# Substitutions in a nanobody directed at a Burkholderiaceae protein domain

An aspartate on a β-strand of the target supplies the only salt bridge to the starting nanobody (VHH), in a site otherwise made of side-chain packing and hydrogen bonds. The target is a gamma-butyrobetaine hydroxylase-like N-terminal domain-containing protein from Burkholderiaceae, possibly one domain of it. All complexes here are computed models, and all binding outcomes are predictions drawn from them.

Target sequence: MNAPEHVTIHAATERLSLTWRDGQTQWIDNATLRERCPCSTCRRLTHSGKAARIEPHLAIVDMQPMGYGVQIAFSDGHAQGIYPWDYLAGIA

Starting nanobody: QVQLVESGGGLVQPGGSLRLSCAASGRFSDGDSINWVRQPPGKGLEWVSGISTSNDRTTYADSVEGRFTIIRDNDKKMVYLQMTSLKTEDTAVYYCAKGRYVRYIIILEYEGQGTQVTVSS

A model of the two together, with the target as the first chain:
């Protein structure tokens, strides 16, 4: 329901943009997406006070939408994160 | 790995025409498309047009339908955007992007710097 119309990977600037169906475009750095990964492993690290080191020049290598959100795979090999659309919309 | 490099932008008057070029290299998978997206000054990205690499089906945003034509030349590994009846609202940086349509979402990826189109009297 709240899915964007299109999602664009900006490889040269290492960012993702989401064009929402109301026409607004939201920009999120790849590093921010990785830092905010909501998978259970990343949530456990955050809960225990351990921050994951984010590789320089992190790239998105795949995206798989699934009704309520999108699975994002990164160049560091991490692909466990499924990002609900409402969750993405709340990333400032 | 697919690489797309756009060119052909310029300054034109309203009502004029311009053809953008996209040099496409690498291998496409079934379900891939080549797309034009644009960013007008001070605005977000706007999808313009796409062409499927498997069957050459074309799609257009409502705002450009009837004025723009996307053309693919497989032999030359080129995709073009023929723009006619240009309006000042078409002023933007234009990007050529690989696309994949999944669950009513277009997933786009581009690496180029874009090509500037300016429509001004």
């Amino acid at each position: 329901m709240n899915a964007p119309e299109h999602v664009t990977i900006h490889a040269a600037t290492e960012r993702l943009s989401l064009t929402w169906r109301d026409g607004q475009t939201q920009w999120i750095d790849n590093a921010t997406l990785r830092e905010r990964c909501p998978c259970s492993t990343c949530r456990r690290l955050t809960h225990s006070g351990k921050a994951a080191r984010i590789e320089p020049h992190l790239a998105i290598v795949d995206m798989q939408p699934m009704g309520y959100g999108v699975q994002i795979a990164f160049s560091d090999g991490h692909a466990q994160g499924i990002y609900p659309w409402d969750y993405l919309a709340g990333i400032a | 790995q697919v690489q797309l490099v756009e060119s052909g932008g310029g300054l034109v008057q309203p009502g004029g025409s311009l053809r953008l070029s996209c040099a496409a290299s690498g291998r496409f998978s079934d379900g891939d498309s080549i797309n034009w997206v644009r960013q007008p000054p001070g605005k977000g990205l706007e999808w313009v047009s796409g062409i499927s690499t498997s069957n050459d089906r074309t799609t257009y945003a409502d705002s450009v339908e009837g004025r723009f034509t996307i053309i693919r030349d497989n032999d030359k590994k080129m995709v073009y955007l023929q723009m006619t009846s240009l309006k000042t609202e078409d002023t933007a940086v234009y990007y050529c992007a690989k696309g994949r349509y999944v669950r009513y979402i277009i997933i786009l990826e581009y690496e180029g710097q874009g090509t500037q189109v300016t429509v001004s009297s």

Numbering is sequential along each chain and follows no antibody scheme. In the starting model, binder residues 106, 108 and 110, in the CDR3 region, form backbone hydrogen bonds with target Glu5 to Ala11, much like an added β-strand. Binder Arg100, Val102 and Arg103 meet a second target segment, Asp62 to Met66.

## 1. Candidate Y110W

Binder Tyr110 lies against target Thr8 and His10, hydrogen-bonds to His10 and pairs with the backbone of Ile9 and Ala11. With tryptophan, the design is a poorer predicted binder. It cannot be placed reliably on the target, perhaps because the indole is too bulky here.

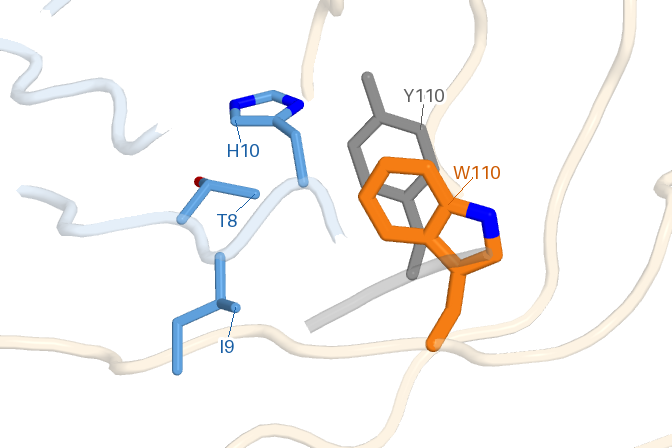
Y110W, with the old side chain in gray, the new one in orange and target Thr8, Ile9 and His10 in blue. Throughout, dashed lines are the polar contacts of just the one model drawn; the discussion ignores those that don't recur across predictions.

## 2. Candidate R103M/L108V

Binder Arg103 touches target Met66 and hydrogen-bonds to the Pro65 backbone, while binder Leu108 covers target His6 and Thr8. The double substitution is expected to give a weaker binder. No dependable complex emerges, and either the loss of arginine's hydrogen bond or valine's shorter reach could be responsible.

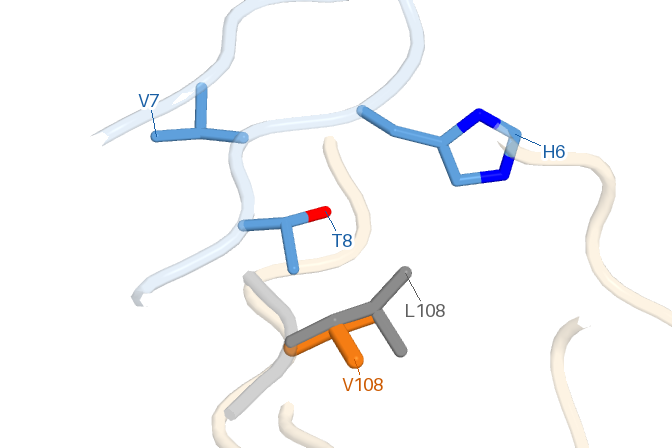
L108V beside target His6, Val7 and Thr8.

## 3. Candidate I107R

Arginine replaces binder Ile107, which rests on target Met63 and Pro65. The result is a far poorer predicted binder. Its placement is uncertain, but a long, charged side chain probably suits this nonpolar patch badly.

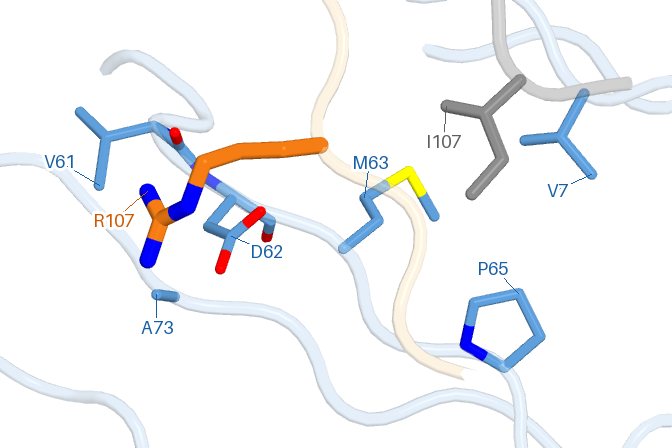
I107R laid onto the earlier design's pose, near target Val7, Met63 and Pro65.

## 4. Candidate I107T/Y110F

Binder Ile107, against target Met63 and Pro65, becomes threonine, and binder Tyr110, hydrogen-bonded to target His10, loses its hydroxyl. This candidate is expected to be a much weaker binder. The model settles on no clear arrangement. Reduced nonpolar packing at 107 is a plausible cause, though the two effects are not separated.

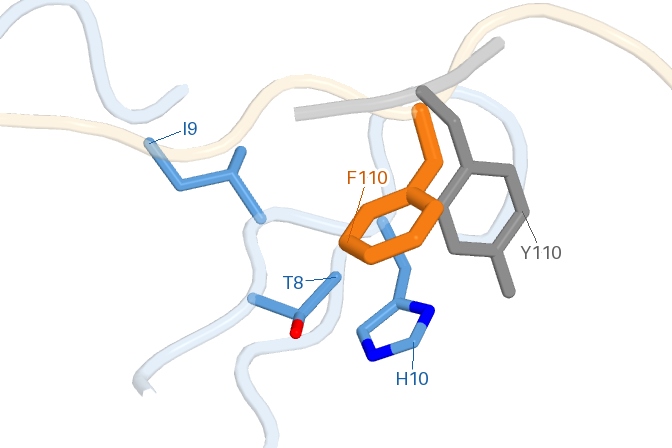
Y110F laid onto the earlier design's pose, with target Thr8, Ile9 and His10.

## 5. Candidate L108F

Binder Leu108 contacts target His6 and Thr8 and pairs with the backbone of Val7 and Ile9. Phenylalanine makes the starting design a poorer predicted binder. No well-defined complex results; the ring may compete for room with binder Tyr110, on the same face of the strand.

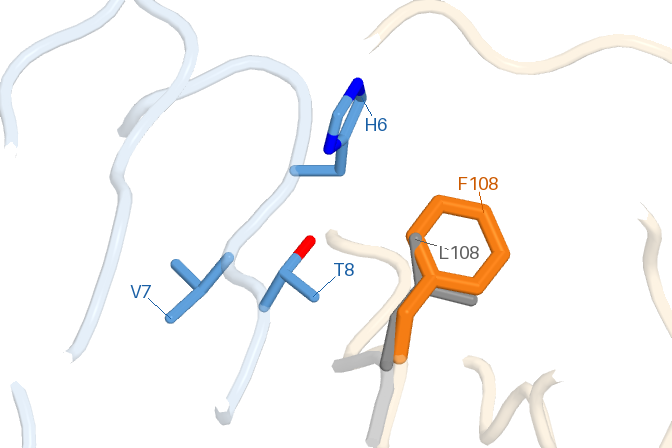
L108F with target His6, Val7 and Thr8.

## 6. Candidate R100L

Binder Arg100 forms the salt bridge with target Asp62 and hydrogen-bonds to the Met63 backbone. A weaker binder is expected when leucine takes its place. The binding geometry is unresolved, but leucine's side chain can make neither polar interaction, which likely explains the decline.

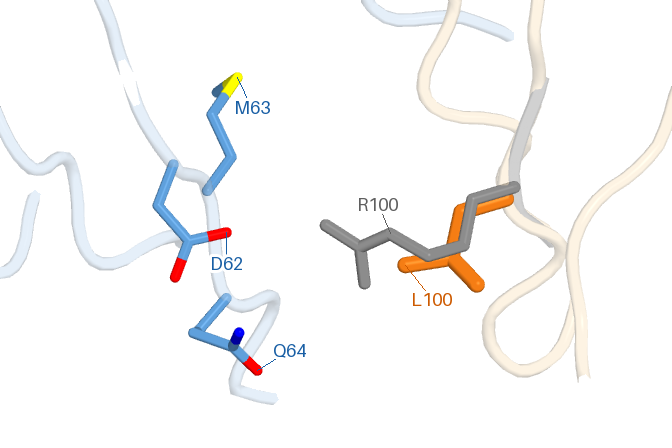
R100L near target Asp62, Met63 and Gln64.

## 7. Candidate R100Y/I106M

Tyrosine replaces binder Arg100, the partner of target Asp62, and methionine replaces binder Ile106, which touches target His6 and pairs with Glu5 and Val7. The design is a poorer predicted binder. It has no trustworthy placement. The missing positive charge is a likely cause, although methionine may contribute.

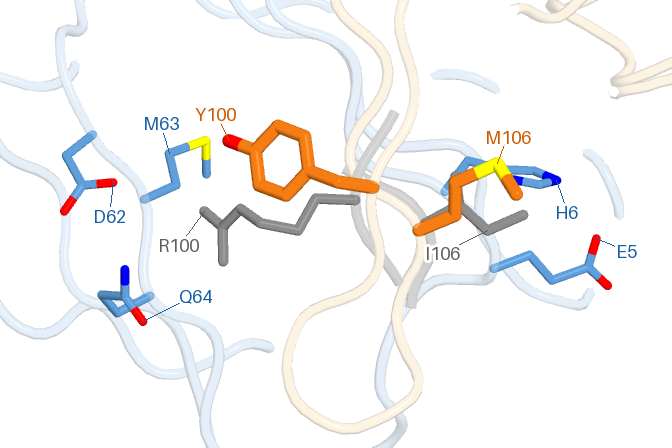
R100Y/I106M with target Glu5, His6 and Asp62 to Gln64.

## 8. Candidate Y110V

Valine replaces binder Tyr110, removing the ring that meets target Thr8 and His10. This candidate is expected to be a much stronger binder and becomes the running best.

Val110 keeps the Thr8 contact and the backbone bonds to target Ile9 and Ala11, but leaves His10. Binder Ile107 gains target Val7, while binder Ile105 and Glu111 lose target Pro65 and Ala11, respectively. Compact β-branched residues favor extended backbones, so valine may support the strand pairing enough to outweigh those losses.

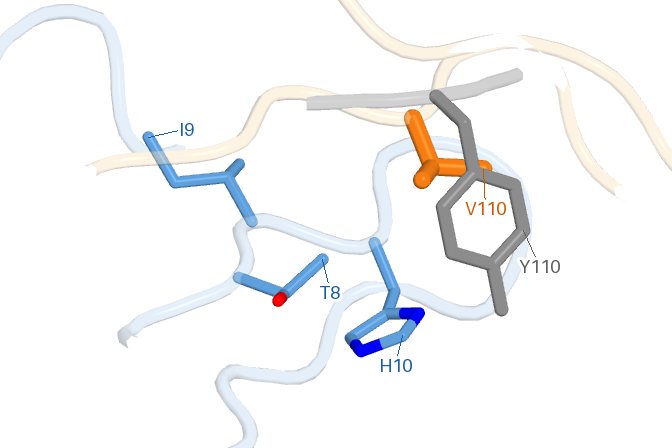
Y110V beside target Thr8, Ile9 and His10.

## 9. Candidate V102P

In the running best, now carrying Y110V, binder Val102 leans on target Pro65. Proline here gives a poorer predicted binder. The Pro65 contact survives, but binder Arg103 loses target Met66, binder Ile107 loses target Val7, and binder Ile105 changes partners. Proline's constrained backbone may reshape the loop unfavorably.

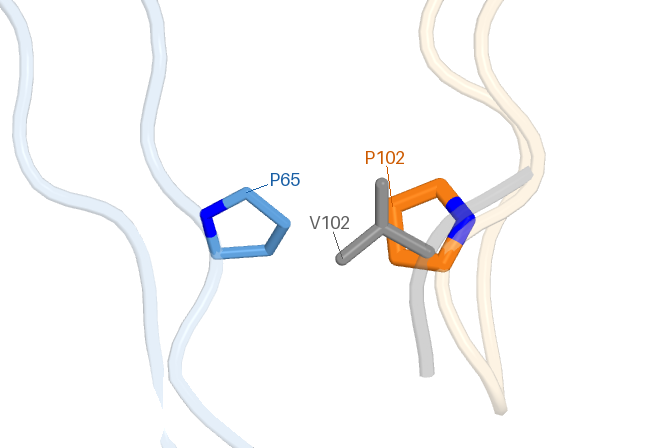
V102P next to target Pro65.

## 10. Candidate L108Y/V110I

Binder Leu108, on target His6 and Thr8, becomes tyrosine, and binder Val110, also on Thr8, becomes isoleucine. The candidate is a comparable predicted binder, and the running best stays. Both positions keep their contacts. Binder Arg103 and Ile105 gain packing against target Pro65, while framework Leu45 loses its hydrogen bond to target Thr25, so gains and losses may cancel.

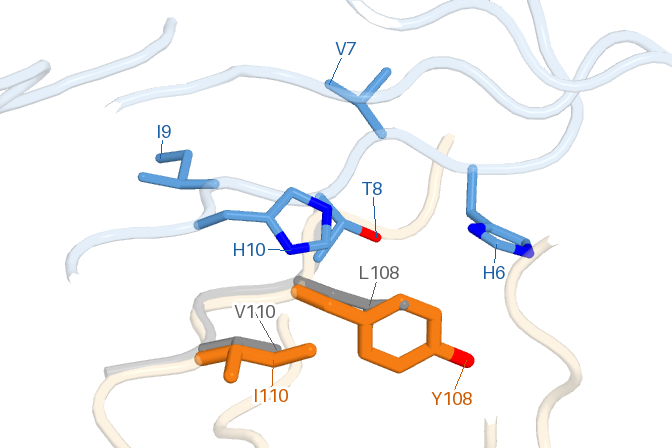
L108Y/V110I along target His6 to His10.

## 11. Candidate I107T

Binder Ile107 now sits against target Val7 and Pro65. With threonine as the only change, the design is expected to be a far weaker binder. No convincing complex is found. Together with the arginine result, this suggests that the patch needs a substantial nonpolar side chain.

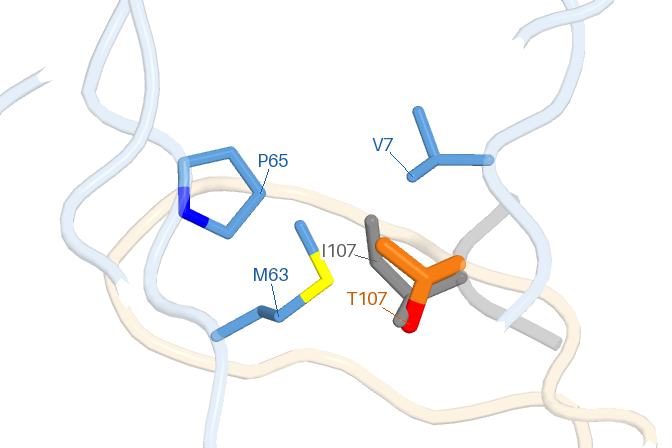
I107T laid onto the earlier design's pose, with target Val7, Met63 and Pro65.

## 12. Candidate I106H/L108H

Histidines replace binder Ile106, which pairs with target Val7, and binder Leu108, which covers target His6 and Thr8. A poorer predicted binder results. Binder His108 keeps leucine's contacts, and His106 adds target Glu5 and His6. Elsewhere, packing on target Pro65 increases, but binder Leu45 loses its bond to target Thr25 and binder Ile107 leaves target Val7. These losses, or the greater polarity of histidine, may outweigh the gains.

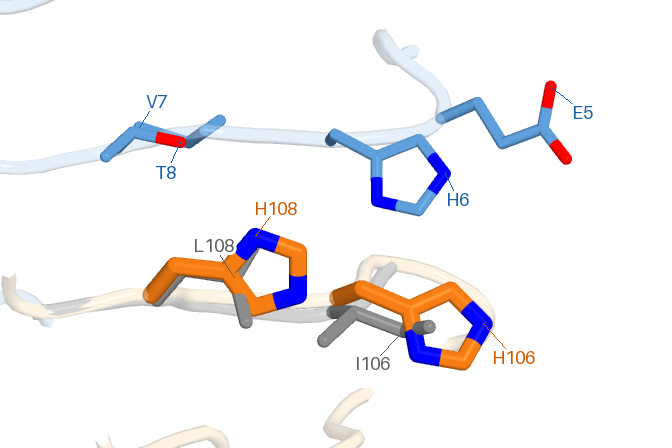
I106H/L108H along target Glu5 to Thr8.

## 13. Candidate R100W

Tryptophan replaces binder Arg100, which engages target Asp62 and the Met63 backbone. The design is a much poorer predicted binder. Trp100 finds no lasting partner, and binder Ile107 loses target Val7 and Pro65. Arginine's polar interactions may therefore also hold the nearby nonpolar packing in place.

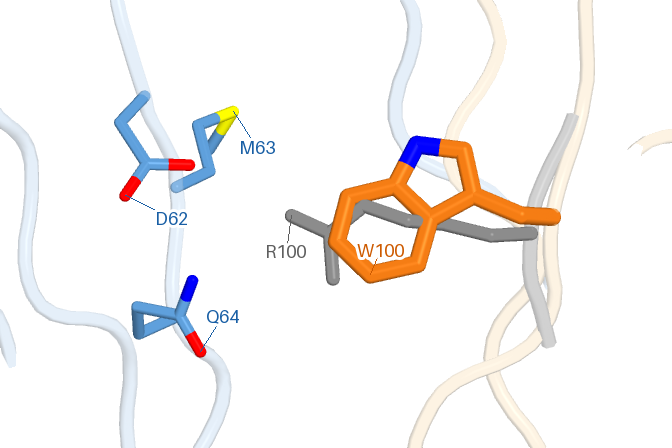
R100W near target Asp62, Met63 and Gln64.

## 14. Candidate R103L/L108G

Binder Arg103, against target Met66, becomes leucine, and binder Leu108, over target His6 and Thr8, becomes glycine. A far weaker binder is expected. Its orientation on the target is undetermined. Glycine probably removes packing and loosens the paired strand, but a cost from Leu103 cannot be excluded.

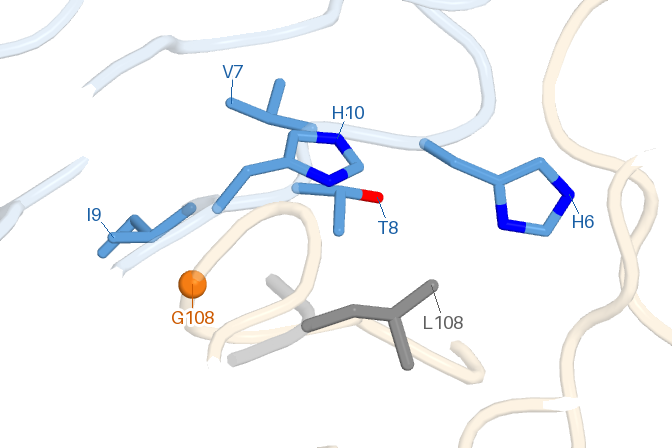
L108G laid onto the earlier design's pose, along target His6 to His10.

## 15. Candidate L108F

Phenylalanine again replaces binder Leu108 over target His6 and Thr8, this time with valine at 110. The candidate is a better predicted binder and becomes the running best.

Phe108 retains leucine's packing and backbone bonds, and binder Arg103 and Ile105 gain contact with target Pro65. The same substitution was unfavorable in candidate 5, which differs only in having Tyr110. The smaller valine plausibly leaves room for the ring.

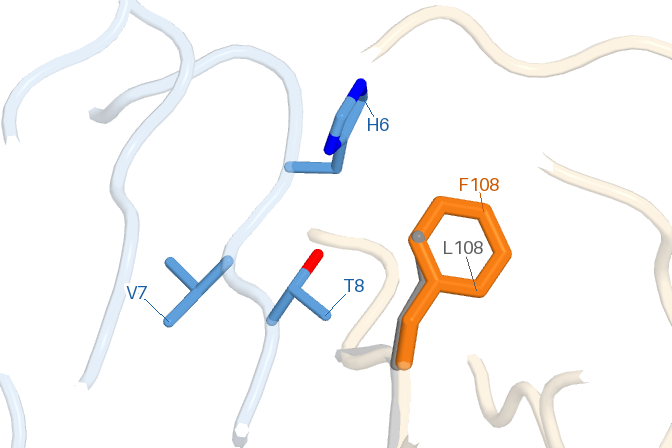
L108F beside target His6, Val7 and Thr8.

## 16. Candidate F108Y

A hydroxyl is added to binder Phe108, which lies on target His6 and Thr8. The design is expected to be a much weaker binder than the running best. Tyr108 makes the same contacts, so these do not explain the drop. The hydroxyl may be costly to desolvate, although tyrosine paired with Ile110 roughly matched leucine paired with Val110 in candidate 10.

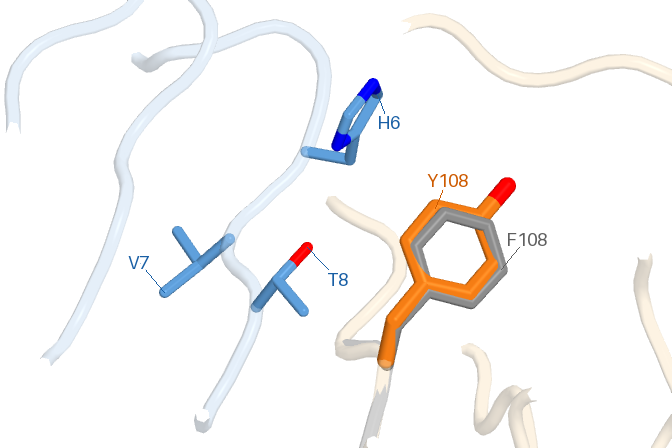
F108Y with target His6, Val7 and Thr8.

## 17. Candidate I105V/E109R

Binder Ile105, touching target Ala3, Pro65 and Trp85, shortens to valine, and binder Glu109, against target Ile9, becomes arginine. The pair gives a better predicted binder, and both substitutions are carried forward.

Arg109 keeps the Ile9 contact and adds a hydrogen bond to the backbone of target Ile60. Binder Val105 loses target Ala3, and binder Val110 loses target Thr8. The new bond is a plausible source of the gain, but neither substitution is tested alone.

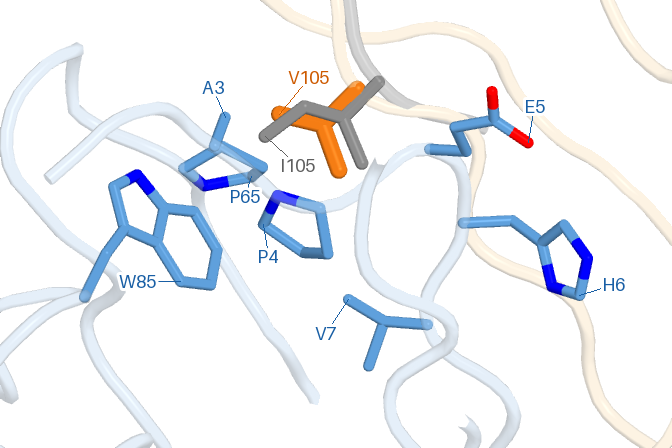
I105V among target residues including Ala3, Pro65 and Trp85.

## 18. Candidate Y104Q/I106Y

Binder Tyr104, which has no persistent target contact at this stage, becomes glutamine. Binder Ile106, which touches target His6 and pairs with Val7, becomes tyrosine. The candidate is expected to be a stronger binder and becomes the running best.

Tyr106 keeps those contacts and adds a backbone bond to target Glu5, whereas Gln104 only grazes target Pro4 and Arg21. Binder Ile107 regains target Val7, and binder Val105 leaves target Pro65 and Trp85. Longer strand pairing may help, although candidate 12 also gained the Glu5 bond, and the benefit cannot be assigned to either substitution.

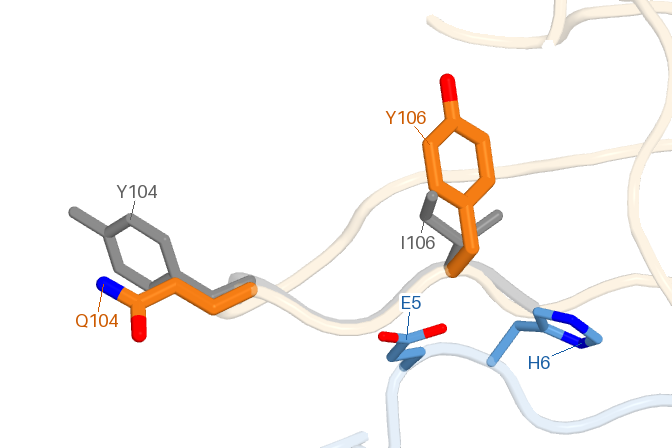
Y104Q/I106Y with target Glu5 and His6.

## The resulting design and the preferences of the site

The best design overall is candidate 18: QVQLVESGGGLVQPGGSLRLSCAASGRFSDGDSINWVRQPPGKGLEWVSGISTSNDRTTYADSVEGRFTIIRDNDKKMVYLQMTSLKTEDTAVYYCAKGRYVRQVYIFRVEGQGTQVTVSS

It carries Y104Q/I105V/I106Y/L108F/E109R/Y110V, has a confidently modeled interface and is a far better predicted binder than the starting nanobody.

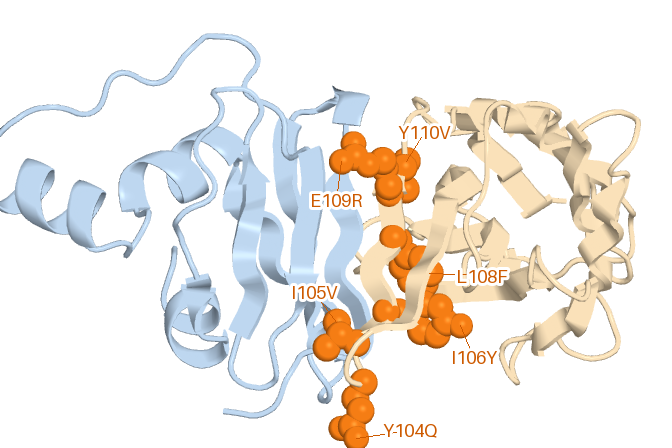
The whole final complex, with the target in pale blue, the binder in pale orange and side chains that differ from the start as orange spheres.

The predictions favor a binder strand whose residues 106, 108 and 110 pair with the target backbone from Glu5 to Ala11. On the face toward target His6 and Thr8, they favor a compact β-branched residue at 110 and, once valine is there, phenylalanine at 108. On the other face, nonpolar Ile107 suits target Val7 and Pro65. Binder Arg100 is preferred for its bonds to target Asp62 and Met63, while binder Val102 and Arg103 cover target Pro65 and Met66. Arg109 and Tyr106 also appear favorable, each as part of a double substitution.

The predictions disfavor uncharged replacements for Arg100, proline at 102, polar or charged residues at 107, tyrosine in place of Phe108, and large aromatic rings at 110. Positions 108 and 110 are best chosen together, since the side chain at one can reverse the predicted effect of a substitution at the other.